Biochemist: The target is a Roadblock/LAMTOR2 domain-containing protein from Vulcanisaeta.

Target sequence: MESSVGKEVVDTLEEFMSRVFPDIVGALVVRRDGLPVAFKVSNEFNAKVVSAMVAIARGTIDRLGVELSLGEPAISIVQYTKDTLLIAPLSKDLILTAIAKPEPNLGLILLEIEKLKDKLTKILIE

Starting minibinder: NNSESIDNPKDIKAVQKALKRFLKTLLKSGAVSEEEFKYLKERVEKAKNDKDFAKVIKAIGKI

Folding the sequences together gives this model.
Amino acid sequence: MESSVGKEVVDTLEEFMSRVFPDIVGALVVRRDGLPVAFKVSNEFNAKVVSAMVAIARGTIDRLGVELSLGEPAISIVQYTKDTLLIAPLSKDLILTAIAKPEPNLGLILLEIEKLKDKLTKILIE
Amino acid sequence: NNSESIDNPKDIKAVQKALKRFLKTLLKSGAVSEEEFKYLKERVEKAKNDKDFAKVIKAIGKI
């Protein structure tokens, strides 16, 4: 019987969501080419669509940094009228994504994202 | 453990729809020409597996 790395990642995403409850309604690990690695999202979201669109957005954010000589993105936050989207680098090839309620506790979420990145790096990259 | 793959018809259609909508906005804004739009739209419509989708998503992301 084989332990699933994917399950460990999903469990870790769920822990993150519980630590910032109830502000986060989706958490995903996404490849730079738009394919999902692991996710826990509420039913109104299609994780495959989210992953594809986030990867495209990240590519544009990267280009913006290059063209304006701003360097590499550390965190991207878009507060839409309905939800807040957070996009953070996890590694060269992986993106961490969170979907939050419209006015979340952003300070707590950002703190917990750094802890989440450390945990996920140990599971996926090391 | 293939739940993350874009391999069932519902997911294929959902991703294709989202990508085609996005390409349409790029055409309207002038970010792509009509020729580029038709080319990328065809690649989206012909995508049948993760490899196809990863390639076309990457191409769109470079615009």

Structural biologist: Every structure and effect here comes from a model's prediction of the interface, not from measurement.

Biochemist: The first mutant is K62D, in the binder's third helix. What does the lysine touch, and what does reversing its charge do?

Structural biologist: The starting design has no reliable placement on the target, so I can't assign it a partner. The predicted effect is neutral, and the start remains the baseline. The aspartate grazes target R63, perhaps too lightly for their opposite charges to matter.

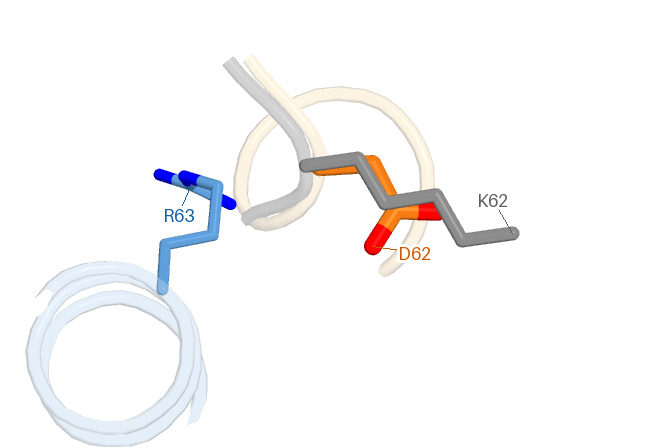
Binder swap K62D is shown with the old side chain in gray, the new one in orange and target R63 in blue. Dashes in these pictures mark polar contacts in a single prediction; a bond that most other predictions lack is treated as absent in the text.

Biochemist: What about G61W, one position earlier?

Structural biologist: The glycine's contacts are equally uncertain. The predicted effect is negative, so the swap is dropped. The binder still has no dependable position, leaving no contacts to explain the result.

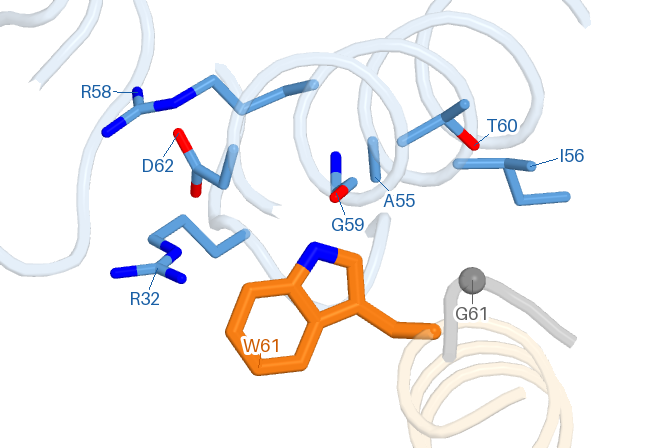
Binder swap G61W appears among target residues including R32, A55, I56 and D62.

Biochemist: And A18Y, in the first helix?

Structural biologist: The alanine has no assignable partner, and this predicted effect is also negative. With tyrosine the placement stays unresolved, as does the reason.

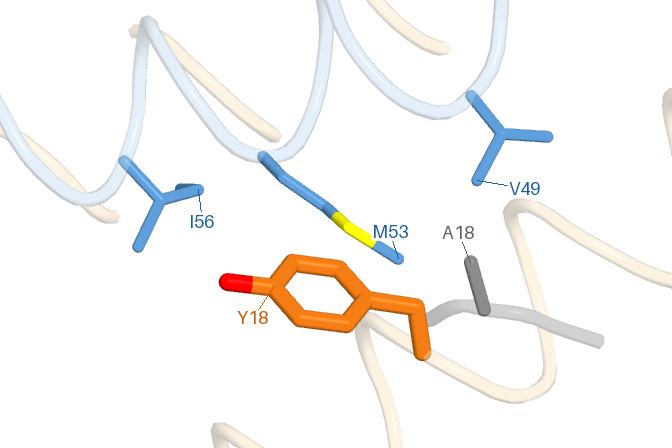
Binder swap A18Y is drawn with target V49, M53 and I56.

Biochemist: D11Y trades a charge for an aromatic ring in the same helix. How does it fare?

Structural biologist: I can't say what the aspartate touches in this baseline. The predicted effect comes out negative, again without a trustworthy interface to interpret, so binder D11 stays.

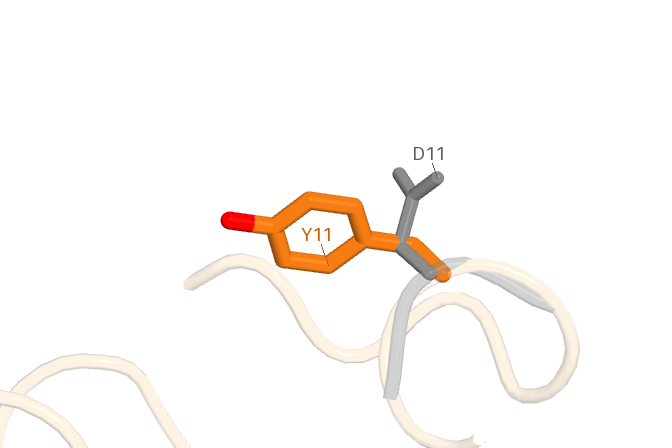
Binder swap D11Y is shown with the old binder laid onto the new pose and no target residue near enough to draw.

Biochemist: What happens with G61R?

Structural biologist: It starts from that same glycine with undefined contacts. The predicted effect is positive, and this mutant becomes the baseline. The arginine forms a salt bridge with target D62, hydrogen bonds to the backbone of target R32 and A55, and rests against both of those and I56. Its charged tip can donate several hydrogen bonds, which may explain why it helps where tryptophan's bulk doesn't. Those gains apparently outweigh the nearby like charge of target R32.

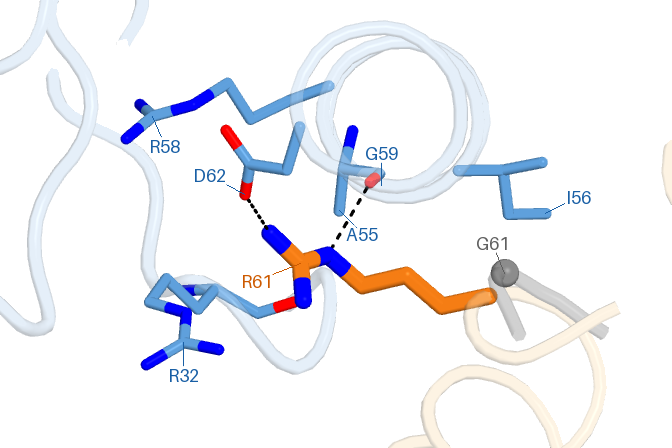
Binder swap G61R appears among target residues including R32, A55, I56 and D62.

Biochemist: With G61R in place, what does S5N do?

Structural biologist: The serine sits in the binder's opening loop and just brushes target K48. The predicted effect is strongly negative, so serine stays. With asparagine, the model no longer places the binder reliably. So faint a contact hardly explains that, though the loop's preferred shape might change.

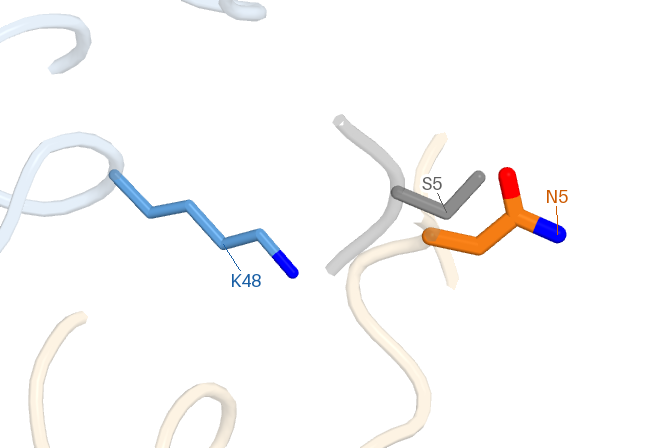
Binder swap S5N is shown with target K48.

Biochemist: D50E keeps the charge and adds one carbon. Does that matter?

Structural biologist: The aspartate, in the third helix, lies against target L35. The swap has a large negative predicted effect and is discarded. The binding arrangement becomes uncertain, possibly because the longer side chain fits poorly beside that leucine.

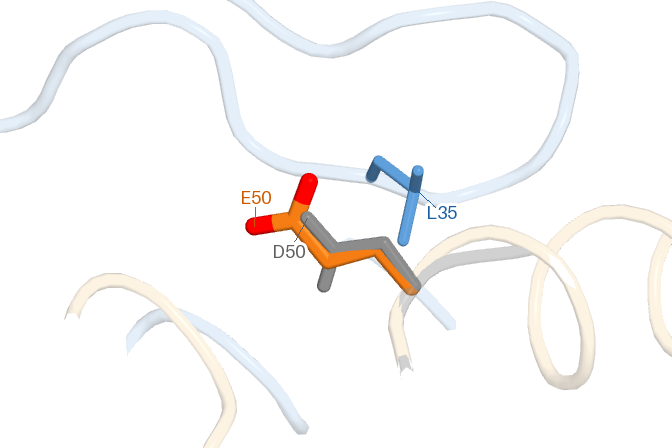
Binder swap D50E is drawn with target L35.

Biochemist: How about I57Y, farther along that helix?

Structural biologist: The isoleucine nestles against target D33, G34 and A52. Here the predicted effect is sharply negative, and the baseline holds. No convincing complex emerges. Target glycine and alanine let a helix approach closely, so I suspect there is little room for a tyrosine ring.

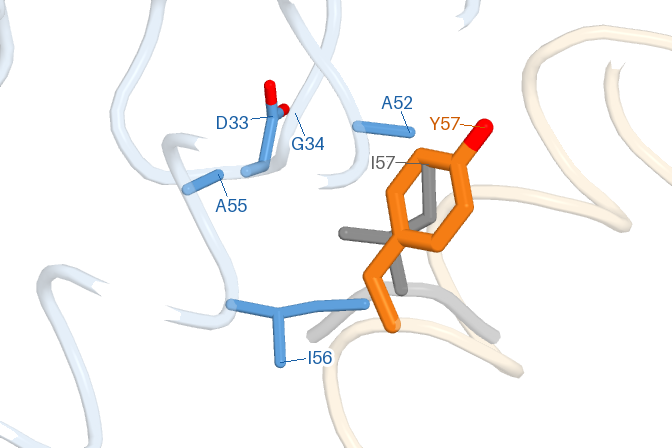
Binder swap I57Y appears with target D33, G34, A52, A55 and I56.

Biochemist: What does E4P do in the opening loop?

Structural biologist: The glutamate contacts target P36 and V37. The predicted effect is strongly positive, so E4P joins G61R in the baseline. The proline keeps only the contact with target P36, while elsewhere the backbone of binder R61 gains a hydrogen bond to target R63. Proline restricts backbone motion and may hold the loop in a suitable shape. Removing a charge beside nonpolar residues could also help.

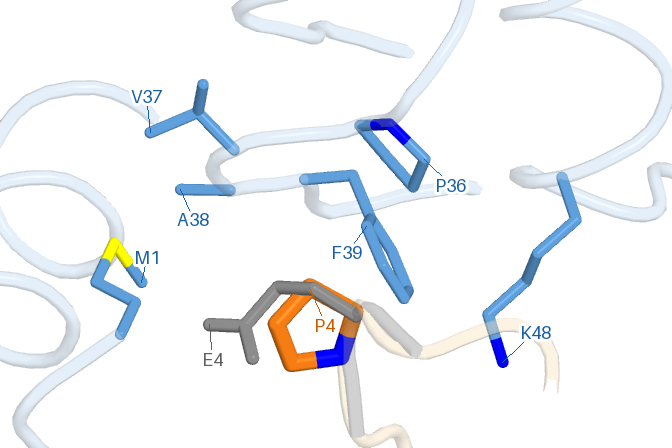
Binder swap E4P appears among target residues including P36, V37, F39 and K48.

Biochemist: And K62A on this baseline?

Structural biologist: The lysine now hydrogen bonds through its backbone to target R63. The prediction is essentially unchanged, so the swap isn't carried forward. Alanine makes the same bond. Together with the neutral K62D, this suggests that the side chain matters little.

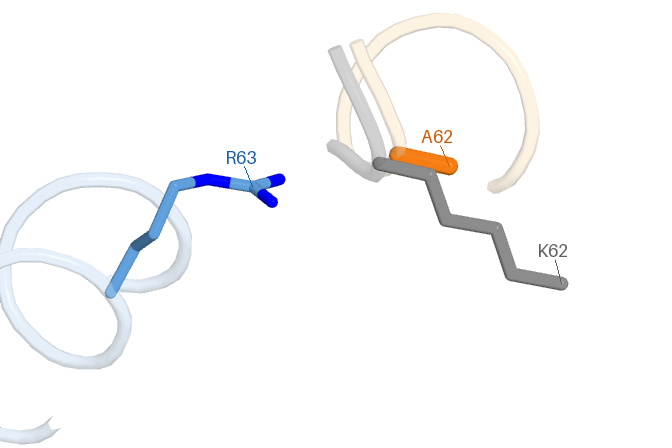
Binder swap K62A is shown with target R63.

Biochemist: What comes of A14V, in the first helix?

Structural biologist: The alanine makes glancing contact with target N46 and V49. The predicted effect is negative by a wide margin, and alanine stays. The mutant has no well-defined position on the target. Valine branches close to the backbone and favors helices less, so crowding or a less stable helix could be responsible.

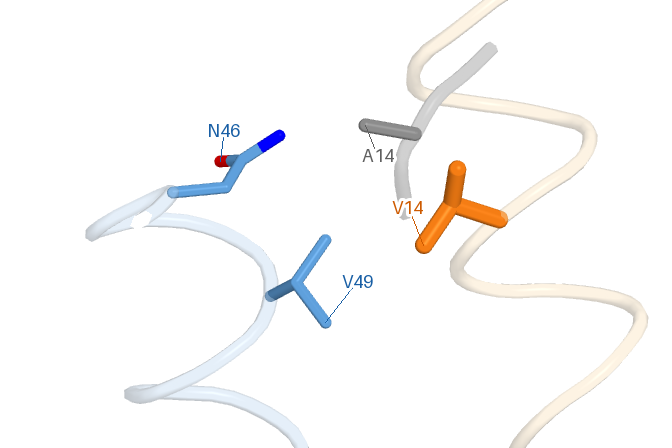
Binder swap A14V is drawn with target N46 and V49.

Biochemist: D50Q puts an uncharged amide in the third helix. What follows?

Structural biologist: The aspartate still leans on target L35. Replacing it gives a strongly negative predicted effect, leaving the baseline as it is. Glutamine touches that leucine too, so the contacts don't explain the loss. Both swaps here lengthen the side chain, whether or not they keep the charge, which suggests that aspartate's shortness matters.

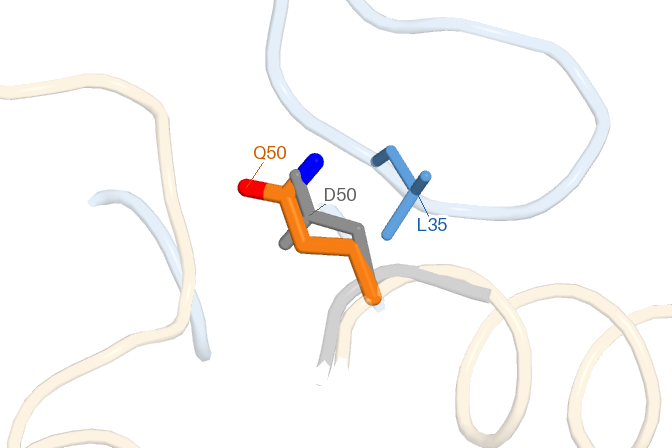
Binder swap D50Q is shown with target L35.

Biochemist: How does L19F compare with the baseline?

Structural biologist: This first-helix leucine only skims target A52 and I56. The predicted effect is large and negative, so leucine is retained. With phenylalanine the placement becomes unreliable. The target patch is nonpolar, but a rigid ring may fit badly there or disturb the packing between the binder's own helices.

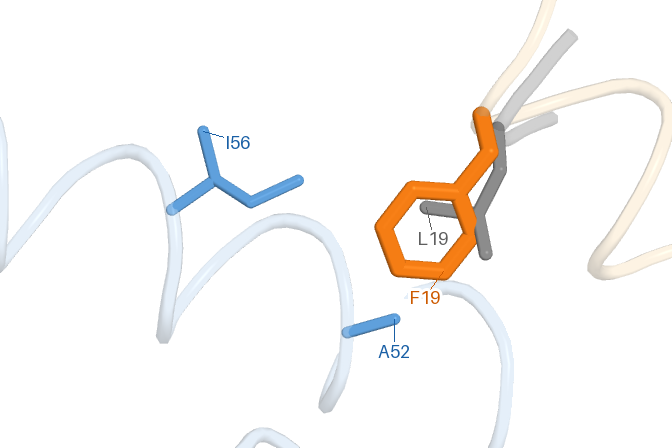
Binder swap L19F appears with target A52 and I56.

Biochemist: And I63W, at the binder's C-terminus?

Structural biologist: The isoleucine scarcely reaches target R63. The predicted effect is heavily negative, and the swap is set aside. Tryptophan can stack against arginine, but here it makes only the same marginal contact. That leaves the size of the loss unexplained.

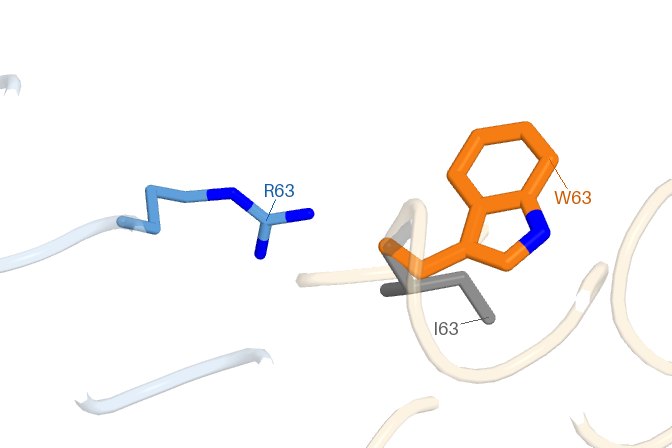
Binder swap I63W is drawn with target R63.

Biochemist: What about K58M, in the third helix?

Structural biologist: The lysine lightly touches target D33. This mutant's predicted effect is positive, and K58M enters the baseline. Methionine settles against target R32 and D33, and binder R61 gains contact with target G59. A flexible, uncharged chain can probably lie along target R32 without the repulsion a lysine would meet.

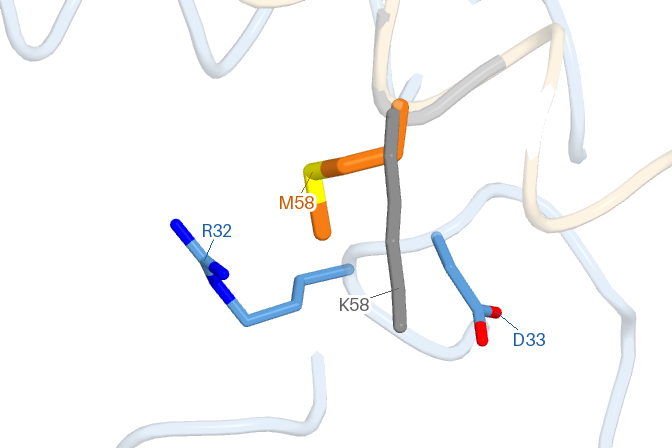
Binder swap K58M appears with target R32 and D33.

Biochemist: What does D11E do?

Structural biologist: In this baseline the aspartate hydrogen bonds to target N46 and sits against target K48, forming a salt bridge with it. The predicted effect is strongly negative, so aspartate stays. Glutamate keeps both interactions with that lysine but loses the hydrogen bond. Binder V15 also loses its packing against target V49, and binder R61 its hydrogen bond to the backbone of target R32. The extra carbon may nudge the whole binder out of position.

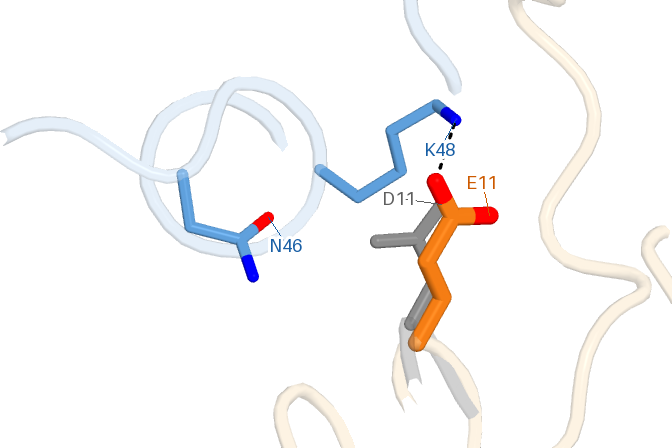
Binder swap D11E is shown with target N46 and K48.

Biochemist: Which design is best overall?

Structural biologist: The one carrying E4P+K58M+G61R. Relative to the start, the predicted effect is strongly positive, and the interface is modelled with confidence.

Its sequence is: NNSPSIDNPKDIKAVQKALKRFLKTLLKSGAVSEEEFKYLKERVEKAKNDKDFAKVIMAIRKI

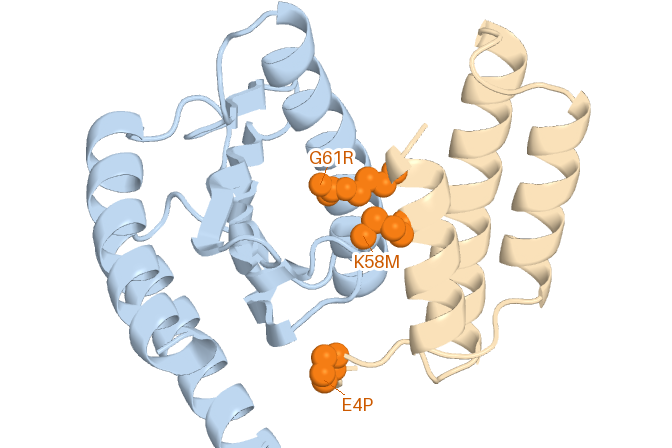
The final complex is shown with the target in pale blue, the binder in pale orange and the side chains that differ from the start as orange spheres.

Biochemist: So what does this target want from a binder?

Structural biologist: The predictions favor a closely fitted nonpolar surface with two polar anchors. One is arginine at binder position 61, reaching target D62 and the backbone of target R32 and A55. The other is aspartate at binder position 11, whose length suits both target N46 and K48.

Between them, binder I57 covers target D33, G34, A52 and I56. Binder V15, F22 and I60 together meet the nonpolar helix face formed by target V49, M53 and I56. Along the target loop from R32 to P36, the favored binder residues are an uncharged methionine at 58, a short aspartate at 50 and a proline at 4, with binder I6 and A54 adding packing. Binder S3 and K62 contribute backbone hydrogen bonds, and position 62 tolerates both substitutes tried.

The predictions disfavor aromatic replacements at binder positions 11, 18, 19, 57, 61 and 63, and even modest enlargements at 5, 11, 14 and 50. Keeping the charge is no guarantee, since one extra carbon at binder position 11 or 50 has a large negative predicted effect.